The target was the Tat pathway signal sequence domain protein from Micrococcales.

Target sequence: MPTPVSAPMILNDSRSVPHLLVSSAATYAIALVDPRGLDRTSLRAYRAANSAFTAWMAWAVLSTETPDLSRRARAGAAVGGAALGLASARWSERLDGRMHERLSRWGVRRPRVLLAAGSTALGVLGWWRGRQDAAEDLRPES

Starting minibinder sequence: MLVPLTFVEPLQDAAREAKKAAEEEGEDPSEEDIEARQFRRLIERLAEKLPKASKPLREFFDALA

Co-folded model of the target and the binder:
């Protein structure tokens, strides 16, 4: 009999719809926040949320794509993703600000909503591409 | 917010490439050696896809190995 505690494991399946829903909600929520307007405590929380999300996404990808790697190796890569997120935080926040300003100059009334929707759309497309690539790898012909 | 979006896709591609490379090299003697090679290939492919992060990434994952 399969165990009843498999539900948390489906969120770690990067090809699953529940994973998409959670990752899309998180992407949208984080992207709505303009980091330029945050005080120090809130900025630290924003960066921590981004890093935790990156680590979870990395863990899910590695657990789905390379289950043969040890748990230690996958956890190390997930931690590495979080560390990269923290190391690149100022660069990504600067790029976010430049995109926001560019959209404002183009007359976009709500640049945060457009950035959040665009970021979510890119995440969905990436998720879909990953599923299509996995399906094609399993087929012996075109 | 760009880090999750710009890291996850290269990571997924690197993971697939590393798995394929390890399977092609799987005639070598040990499953544990195979796993270490797969991890090393993963780091190599990821470093190729994220060139700004390549040196810190290699140093970090070498410390974990």
């Amino acid at each position: 009999m399969p165990t009843p505690v498999s539900a948390p494991m489906i969120l770690n399946d990067s090809r699953s719809v529940p994973h998409l829903l959670v990752s899309s909600a998180a992407t949208y929520a984080i992207a709505l926040v303009d980091p330029r307007g945050l005080d120090r405590t809130s900025l630290r929380a924003y960066r921590a949320a981004n890093s935790a999300f990156t680590a979870w996404m990395a863990w899910a990808v590695l657990s789905t794509e390379t289950p043969d790697l040890s748990r230690r190796a996958r956890a190390g890569a997930a931690v590495g993703g979080a560390a990269l997120g923290l190391a690149s935080a100022r660069w990504s926040e600067r790029l976010d600000g430049r995109m926001h300003e560019r959209l404002s100059r183009w007359g976009v009334r709500r640049p945060r909503v457009l950035l959040a929707a665009g970021s979510t759309a890119l995440g969905v497309l990436g998720w879909w591409r990953g599923r299509q690539d996995a399906a094609e790898d399993l087929r012996p012909e075109s | 917010m760009l880090v999750p979006l710009t890291f996850v896709e290269p990571l997924q591609d690197a993971a697939r490439e590393a798995k394929k490379a390890a399977e092609e090299e799987g005639e070598d003697p040990s499953e544990e050696d195979i796993e270490a090679r797969q991890f090393r290939r993963l780091i190599e492919r990821l470093a190729e896809k994220l060139p700004k992060a390549s040196k810190p990434l290699r140093e970090f994952f070498d410390a974990l190995a």

All structures and binding effects described here were computed rather than measured and should be read as predictions.

The first trial made the replacement E35D in binder helix 2. The original glutamate rested against target L69 and S70 and hydrogen-bonded to the side chain and backbone of S70. Relative to the starting design, E35D was predicted to bind about equally well, so the starting design remained the current lead. The shorter aspartate lost L69 but kept the hydrogen bonds, suggesting that these mattered more than side-chain length.

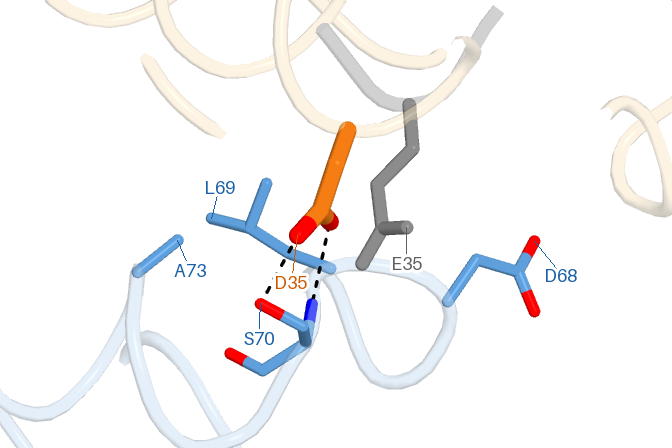
E35D is shown near target D68, L69, S70 and A73, with the old side chain gray, the new one orange and target residues blue. The close-ups each come from a single predicted structure, whose polar contacts are dashed; the discussion ignores those that don't recur across predictions.

Trial 2 combined E35W+L42F in helix 2, replacing the glutamate bonded to target S70 and a leucine that only grazed target L62 and L69. Owing to this pair, the modelled complex weakened. Neither new residue could be placed reliably. Removing the carboxylate or adding aromatic bulk could have been responsible, but the two replacements were not separated.

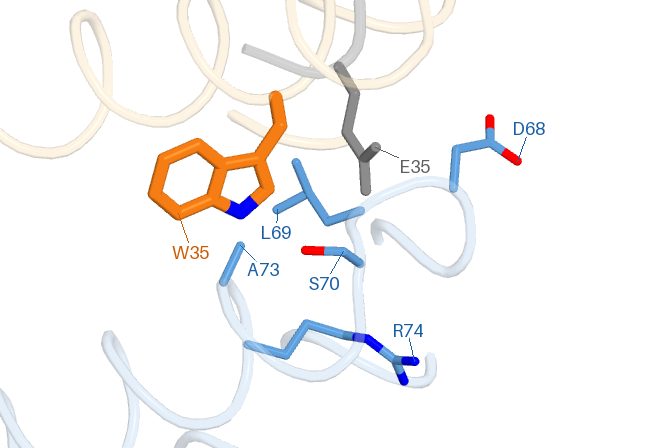
E35W is shown near target D68, L69, S70, A73 and R74, with the variant laid onto the earlier design's pose.

Trial 3 tested E9F in helix 1, where the glutamate lay against target G126 and formed a salt bridge with target R129. Grafting E9F onto the current lead left its predicted grip essentially unchanged, and it was not retained. The phenylalanine covered target G123 and G126, while the salt bridge disappeared, as did a hydrogen bond from binder Q12 to target E65. Glycines leave a helix surface open to a flat ring, so the added packing may have offset the polar losses.

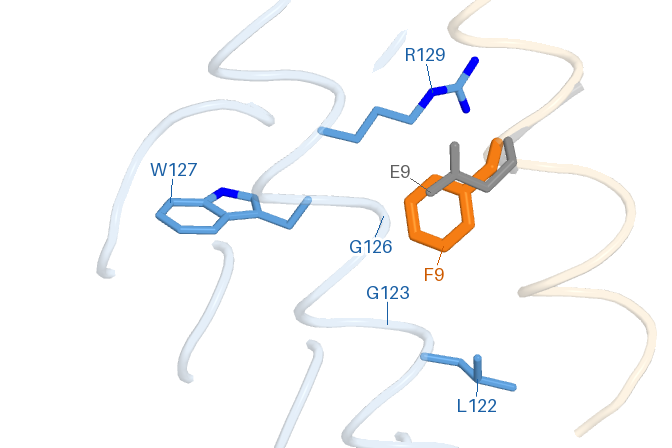
E9F is shown near target L122, G123, G126, W127 and R129.

Trial 4 introduced F61H at a helix 2 position that had no persistent contact with the target. Relative to the current lead, the variant was expected to bind about the same, and the lead was kept. The histidine touched target L95 and R98 and hydrogen-bonded to R98, and binder F39 gained contact with target L69. These additions did not account for the unchanged outcome, although they showed that position 61 could reach the target.

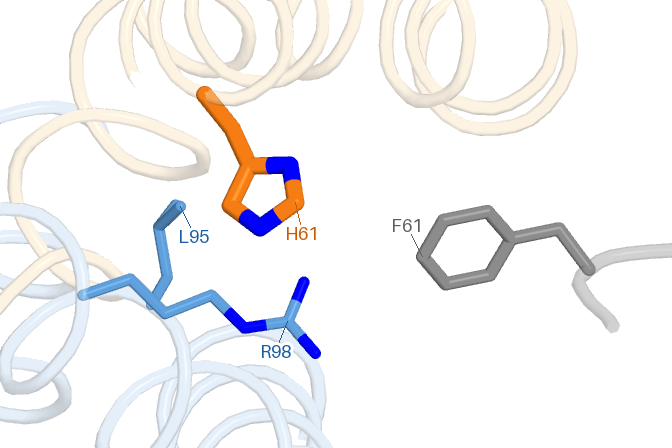
F61H is shown near target L95 and R98, with the old binder laid onto the new pose.

Trial 5 paired R16D+K52R. In helix 1, R16 formed salt bridges with target E65 and D133 and a hydrogen bond to the backbone of target G130, despite lying near the like-charged target R15 and R129. In helix 2, K52 leaned on target W91. With both replacements, the complex was predicted to weaken, and the model gave no dependable binding arrangement. An aspartate facing acidic partners was a plausible cause, though a contribution from K52R could not be excluded.

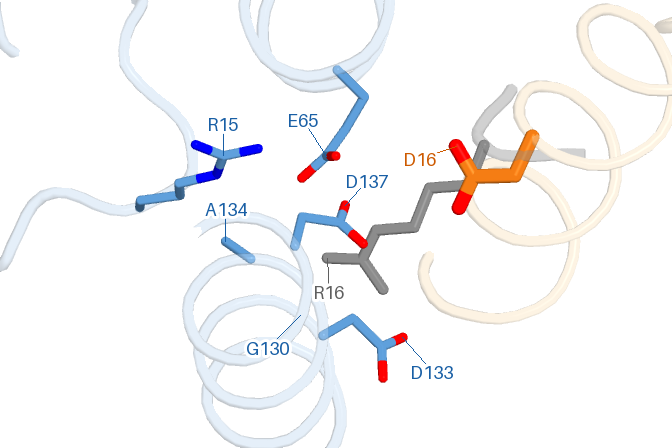
R16D is shown near target R15, E65, G130, D133, A134 and D137.

Trial 6 tested E35V, again replacing the glutamate that contacted target L69 and S70. Grafting the valine onto the current lead loosened its predicted grip, and its position against the target was uncertain. A valine side chain cannot form hydrogen bonds. Together with the tolerance of aspartate, this suggested that position 35 needed a polar partner for target S70.

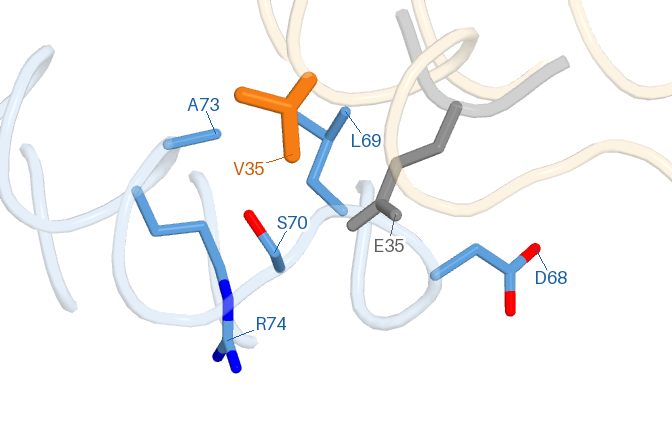
E35V is shown near target D68, L69, S70, A73 and R74, with the variant laid onto the earlier design's pose.

Trial 7 made F61Y, adding a hydroxyl to the phenylalanine that lacked a lasting target contact. Relative to the current lead, F61Y was predicted to bind better, and this variant became the new lead. The tyrosine settled against target W91, L95 and R98. Its large ring and polar tip probably suited this mixed hydrophobic and charged patch, and it reached W91, which the smaller histidine had not.

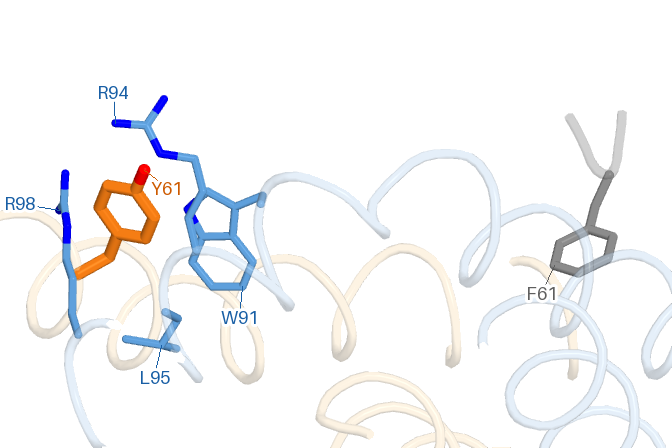
F61Y is shown near target W91, R94, L95 and R98, with the old binder laid onto the new pose.

Trial 8 combined Q38H+A65E. Q38 in helix 2 lay against target L69, whereas A65, the binder's last residue, had no regular target contact. Owing to these replacements, the computed complex weakened. No trustworthy placement emerged, so the contacts did not reveal whether the rigid ring at position 38 or the extra terminal charge was unfavorable.

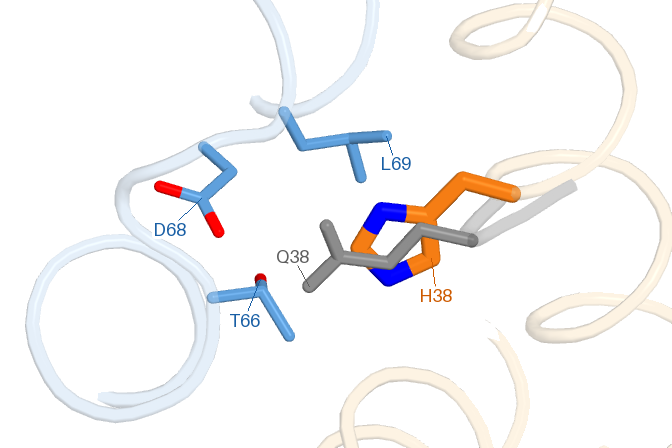
Q38H is shown near target T66, D68 and L69.

Trial 9 paired Q12R+F60L. Q12 in helix 1 contacted target V61 and E65, with a hydrogen bond to the latter, and F60 in helix 2 rested on target L95 and M99. Grafting the pair onto the current lead greatly improved its predicted grip, and both were carried forward alongside F61Y.

R12 kept contact with target V61 and E65, reached G130, hydrogen-bonded to the backbone of G126 and formed a salt bridge with D133, although it also approached the positive R129. Binder R16 gave up its own bonds to target G130 and D133. L60 retained the phenylalanine's partners. The long, charged arginine may have spanned this region better, and the leucine may have fitted more comfortably, but neither replacement was tested alone.

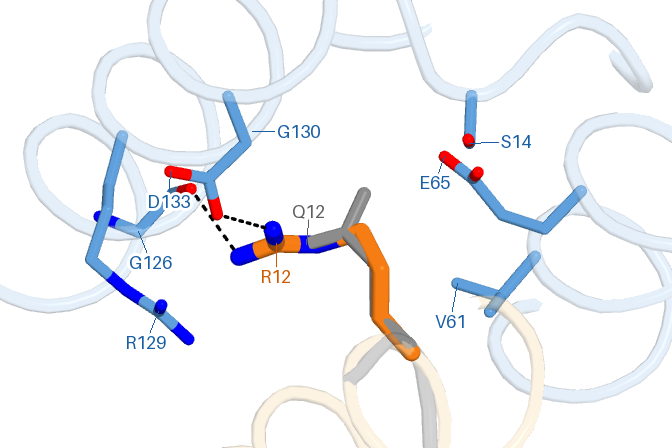
Q12R is shown near target S14, V61, E65, G126, R129, G130 and D133.

Trial 10 applied E9F to the updated lead, in which E9 still touched target G126 and paired with target R129. Relative to that lead, the variant was predicted to bind far worse. The ring again covered target G123 and G126, but binder L11 lost target V61, and binder L57 lost target W91 and L95. The contrast with trial 3 indicated a dependence on background. With binder R12 now near target R129, the negative charge of E9 may have become important for easing their repulsion.

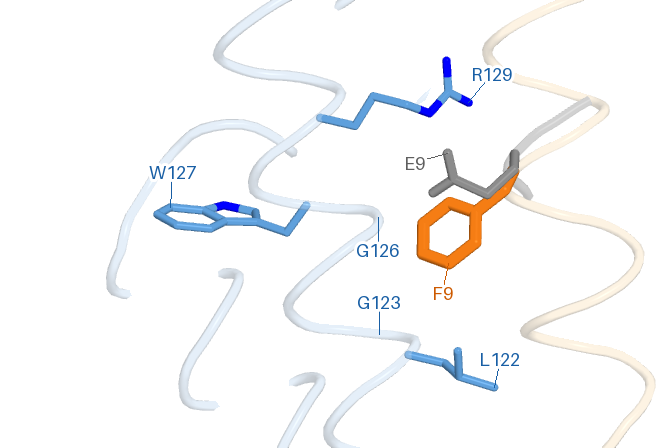
E9F is shown near target L122, G123, G126, W127 and R129.

Trial 11 tested R40E, reversing the charge of a helix 2 residue with no sustained target contact. Owing to R40E, the modelled complex weakened sharply. The glutamate also stayed clear of the target. Elsewhere, the salt bridges from binder R16 to target E65 and binder K19 to target D68 were lost, despite gains that included a hydrogen bond from binder Q38 to target D68. The effect appeared indirect, perhaps arising from altered charge balance or helix arrangement within the binder.

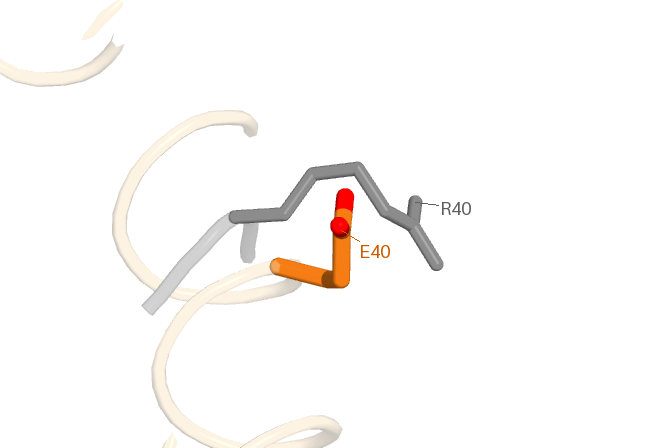
R40E is shown, with no target residue close enough to be drawn.

Trial 12 made E9R, replacing the acidic partner of target R129 that also lay over target G126. Grafting it onto the current lead greatly loosened the predicted grip, and the binder could not be positioned with confidence. The arginine probably exchanged attraction for repulsion in a region already holding target R129 and binder R12.

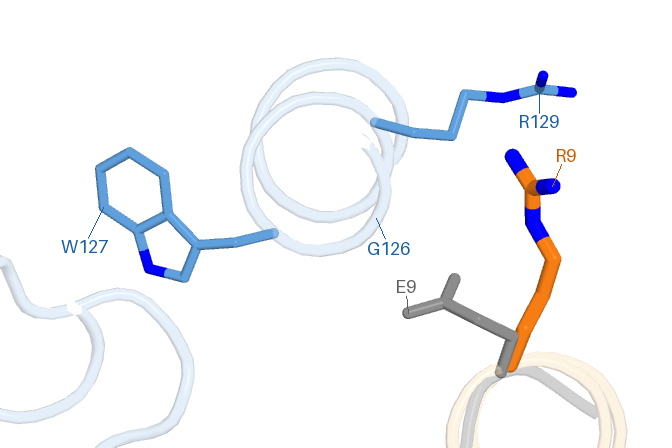
E9R is shown near target G126, W127 and R129.

Trial 13 tested Y61H. In the current lead, the tyrosine contacted target W91, R94, L95 and R98, hydrogen-bonding to R94 and, through its own backbone, to R98. Relative to this lead, Y61H was expected to bind much worse. The histidine held no steady contact, binder L57 lost target W91 and L95, and binder L60 also lost L95. Histidine had merely matched phenylalanine earlier, so both results suggested that tyrosine's combination of reach and hydroxyl anchored this part of helix 2.

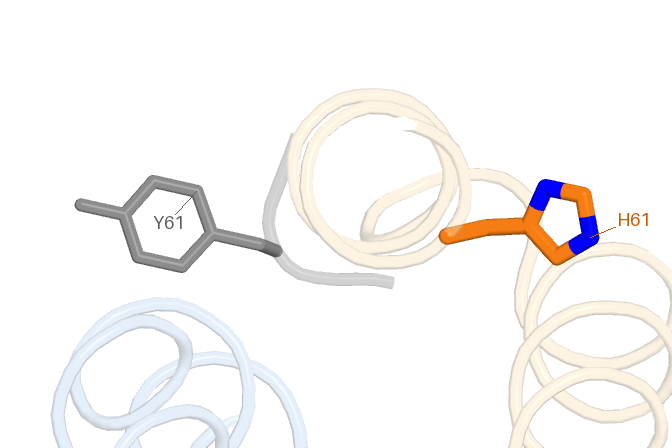
Y61H is shown with the old binder laid onto the new pose and no target residue close enough to be drawn.

Trial 14 combined E35D+S54A in helix 2. E35 touched target L69 and hydrogen-bonded to target S70, while S54 had no consistent target contact. With this pair, the complex was predicted to weaken greatly. D35 preserved the bonds to S70, and A54 remained off the interface. However, binder K19 lost its salt bridge to target D68, binder Q38 lost target L69, and binder L57 lost target W91. E35D had been neutral only in the starting design, so the decline could not be assigned to S54A alone.

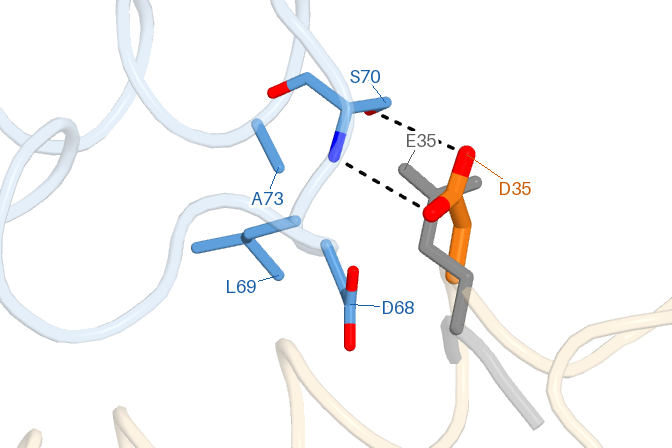
E35D is shown near target D68, L69, S70 and A73.

Trial 15 introduced E9I in place of the glutamate contacting target G126 and R129. Grafting the isoleucine onto the current lead loosened its computed grip substantially. I9 only brushed target R129. Binder R16 lost its salt bridge to target E65, and binder L57 and L60 lost target L95 and M99, respectively. Aromatic, basic and aliphatic replacements had all fared poorly in this background, supporting a need for negative charge at position 9.

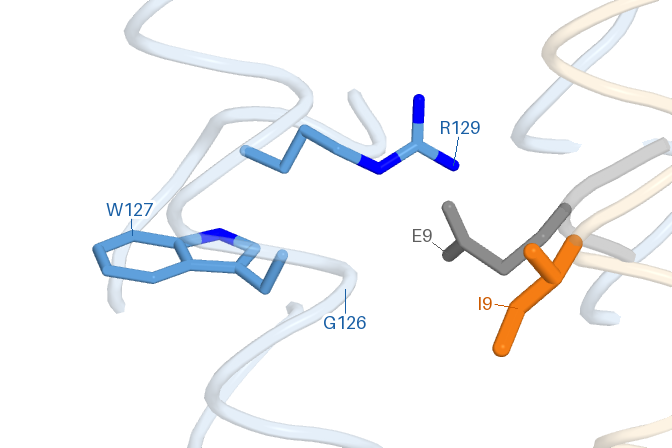
E9I is shown near target G126, W127 and R129.

Trial 16 made L2N at the start of helix 1, where the leucine nestled against target S92 and L95. Relative to the current lead, L2N was predicted to bind far worse. The asparagine made only glancing contact with target T27, I30 and N50. Binder M1 lost target T27, I30 and F53, although binder P56 gained target L84. A polar amide probably could not hold the binder's N-terminus against this largely hydrophobic surface.

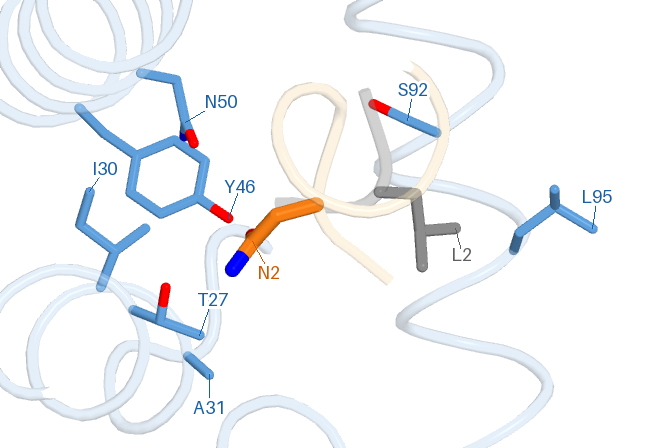
L2N is shown near target T27, I30, A31, Y46, N50, S92 and L95.

The best design was the lead from trial 9, carrying Q12R+F60L+F61Y, and it was predicted to bind far better than the starting design, with a confidently modelled interface.

Final sequence: MLVPLTFVEPLRDAAREAKKAAEEEGEDPSEEDIEARQFRRLIERLAEKLPKASKPLRELYDALA

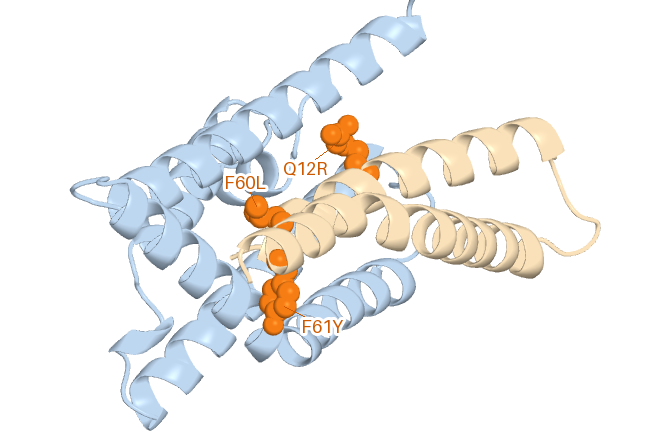
The whole final complex is shown with the target pale blue, the binder pale orange and the side chains that differ from the start as orange spheres.

For this target, the predictions favored a hydrophobic start to helix 1, with binder M1 against target T27, I30 and F53 and binder L2 against target S92 and L95. Binder V3, P4, L5, F7, V8 and L11 extended this surface, although they were never varied. Further along, the preference shifted to complementary charges: glutamate at position 9 for target R129, arginine at 12 for target D133 and arginine at 16 for target E65 and D137. The support for both arginines came from paired replacements.

On helix 2, the predictions favored a carboxylate at position 35 for target S70, with glutamate the safer choice, and tyrosine at 61 for target W91, R94, L95 and R98. Leucines at 57, 60 and 64 completed the neighboring hydrophobic contacts. The changes to avoid were a polar residue at 2, loss of the acid at 9 once R12 was present, valine at 35, histidine in place of tyrosine at 61, and charge reversal at 40, even though that position did not touch the target.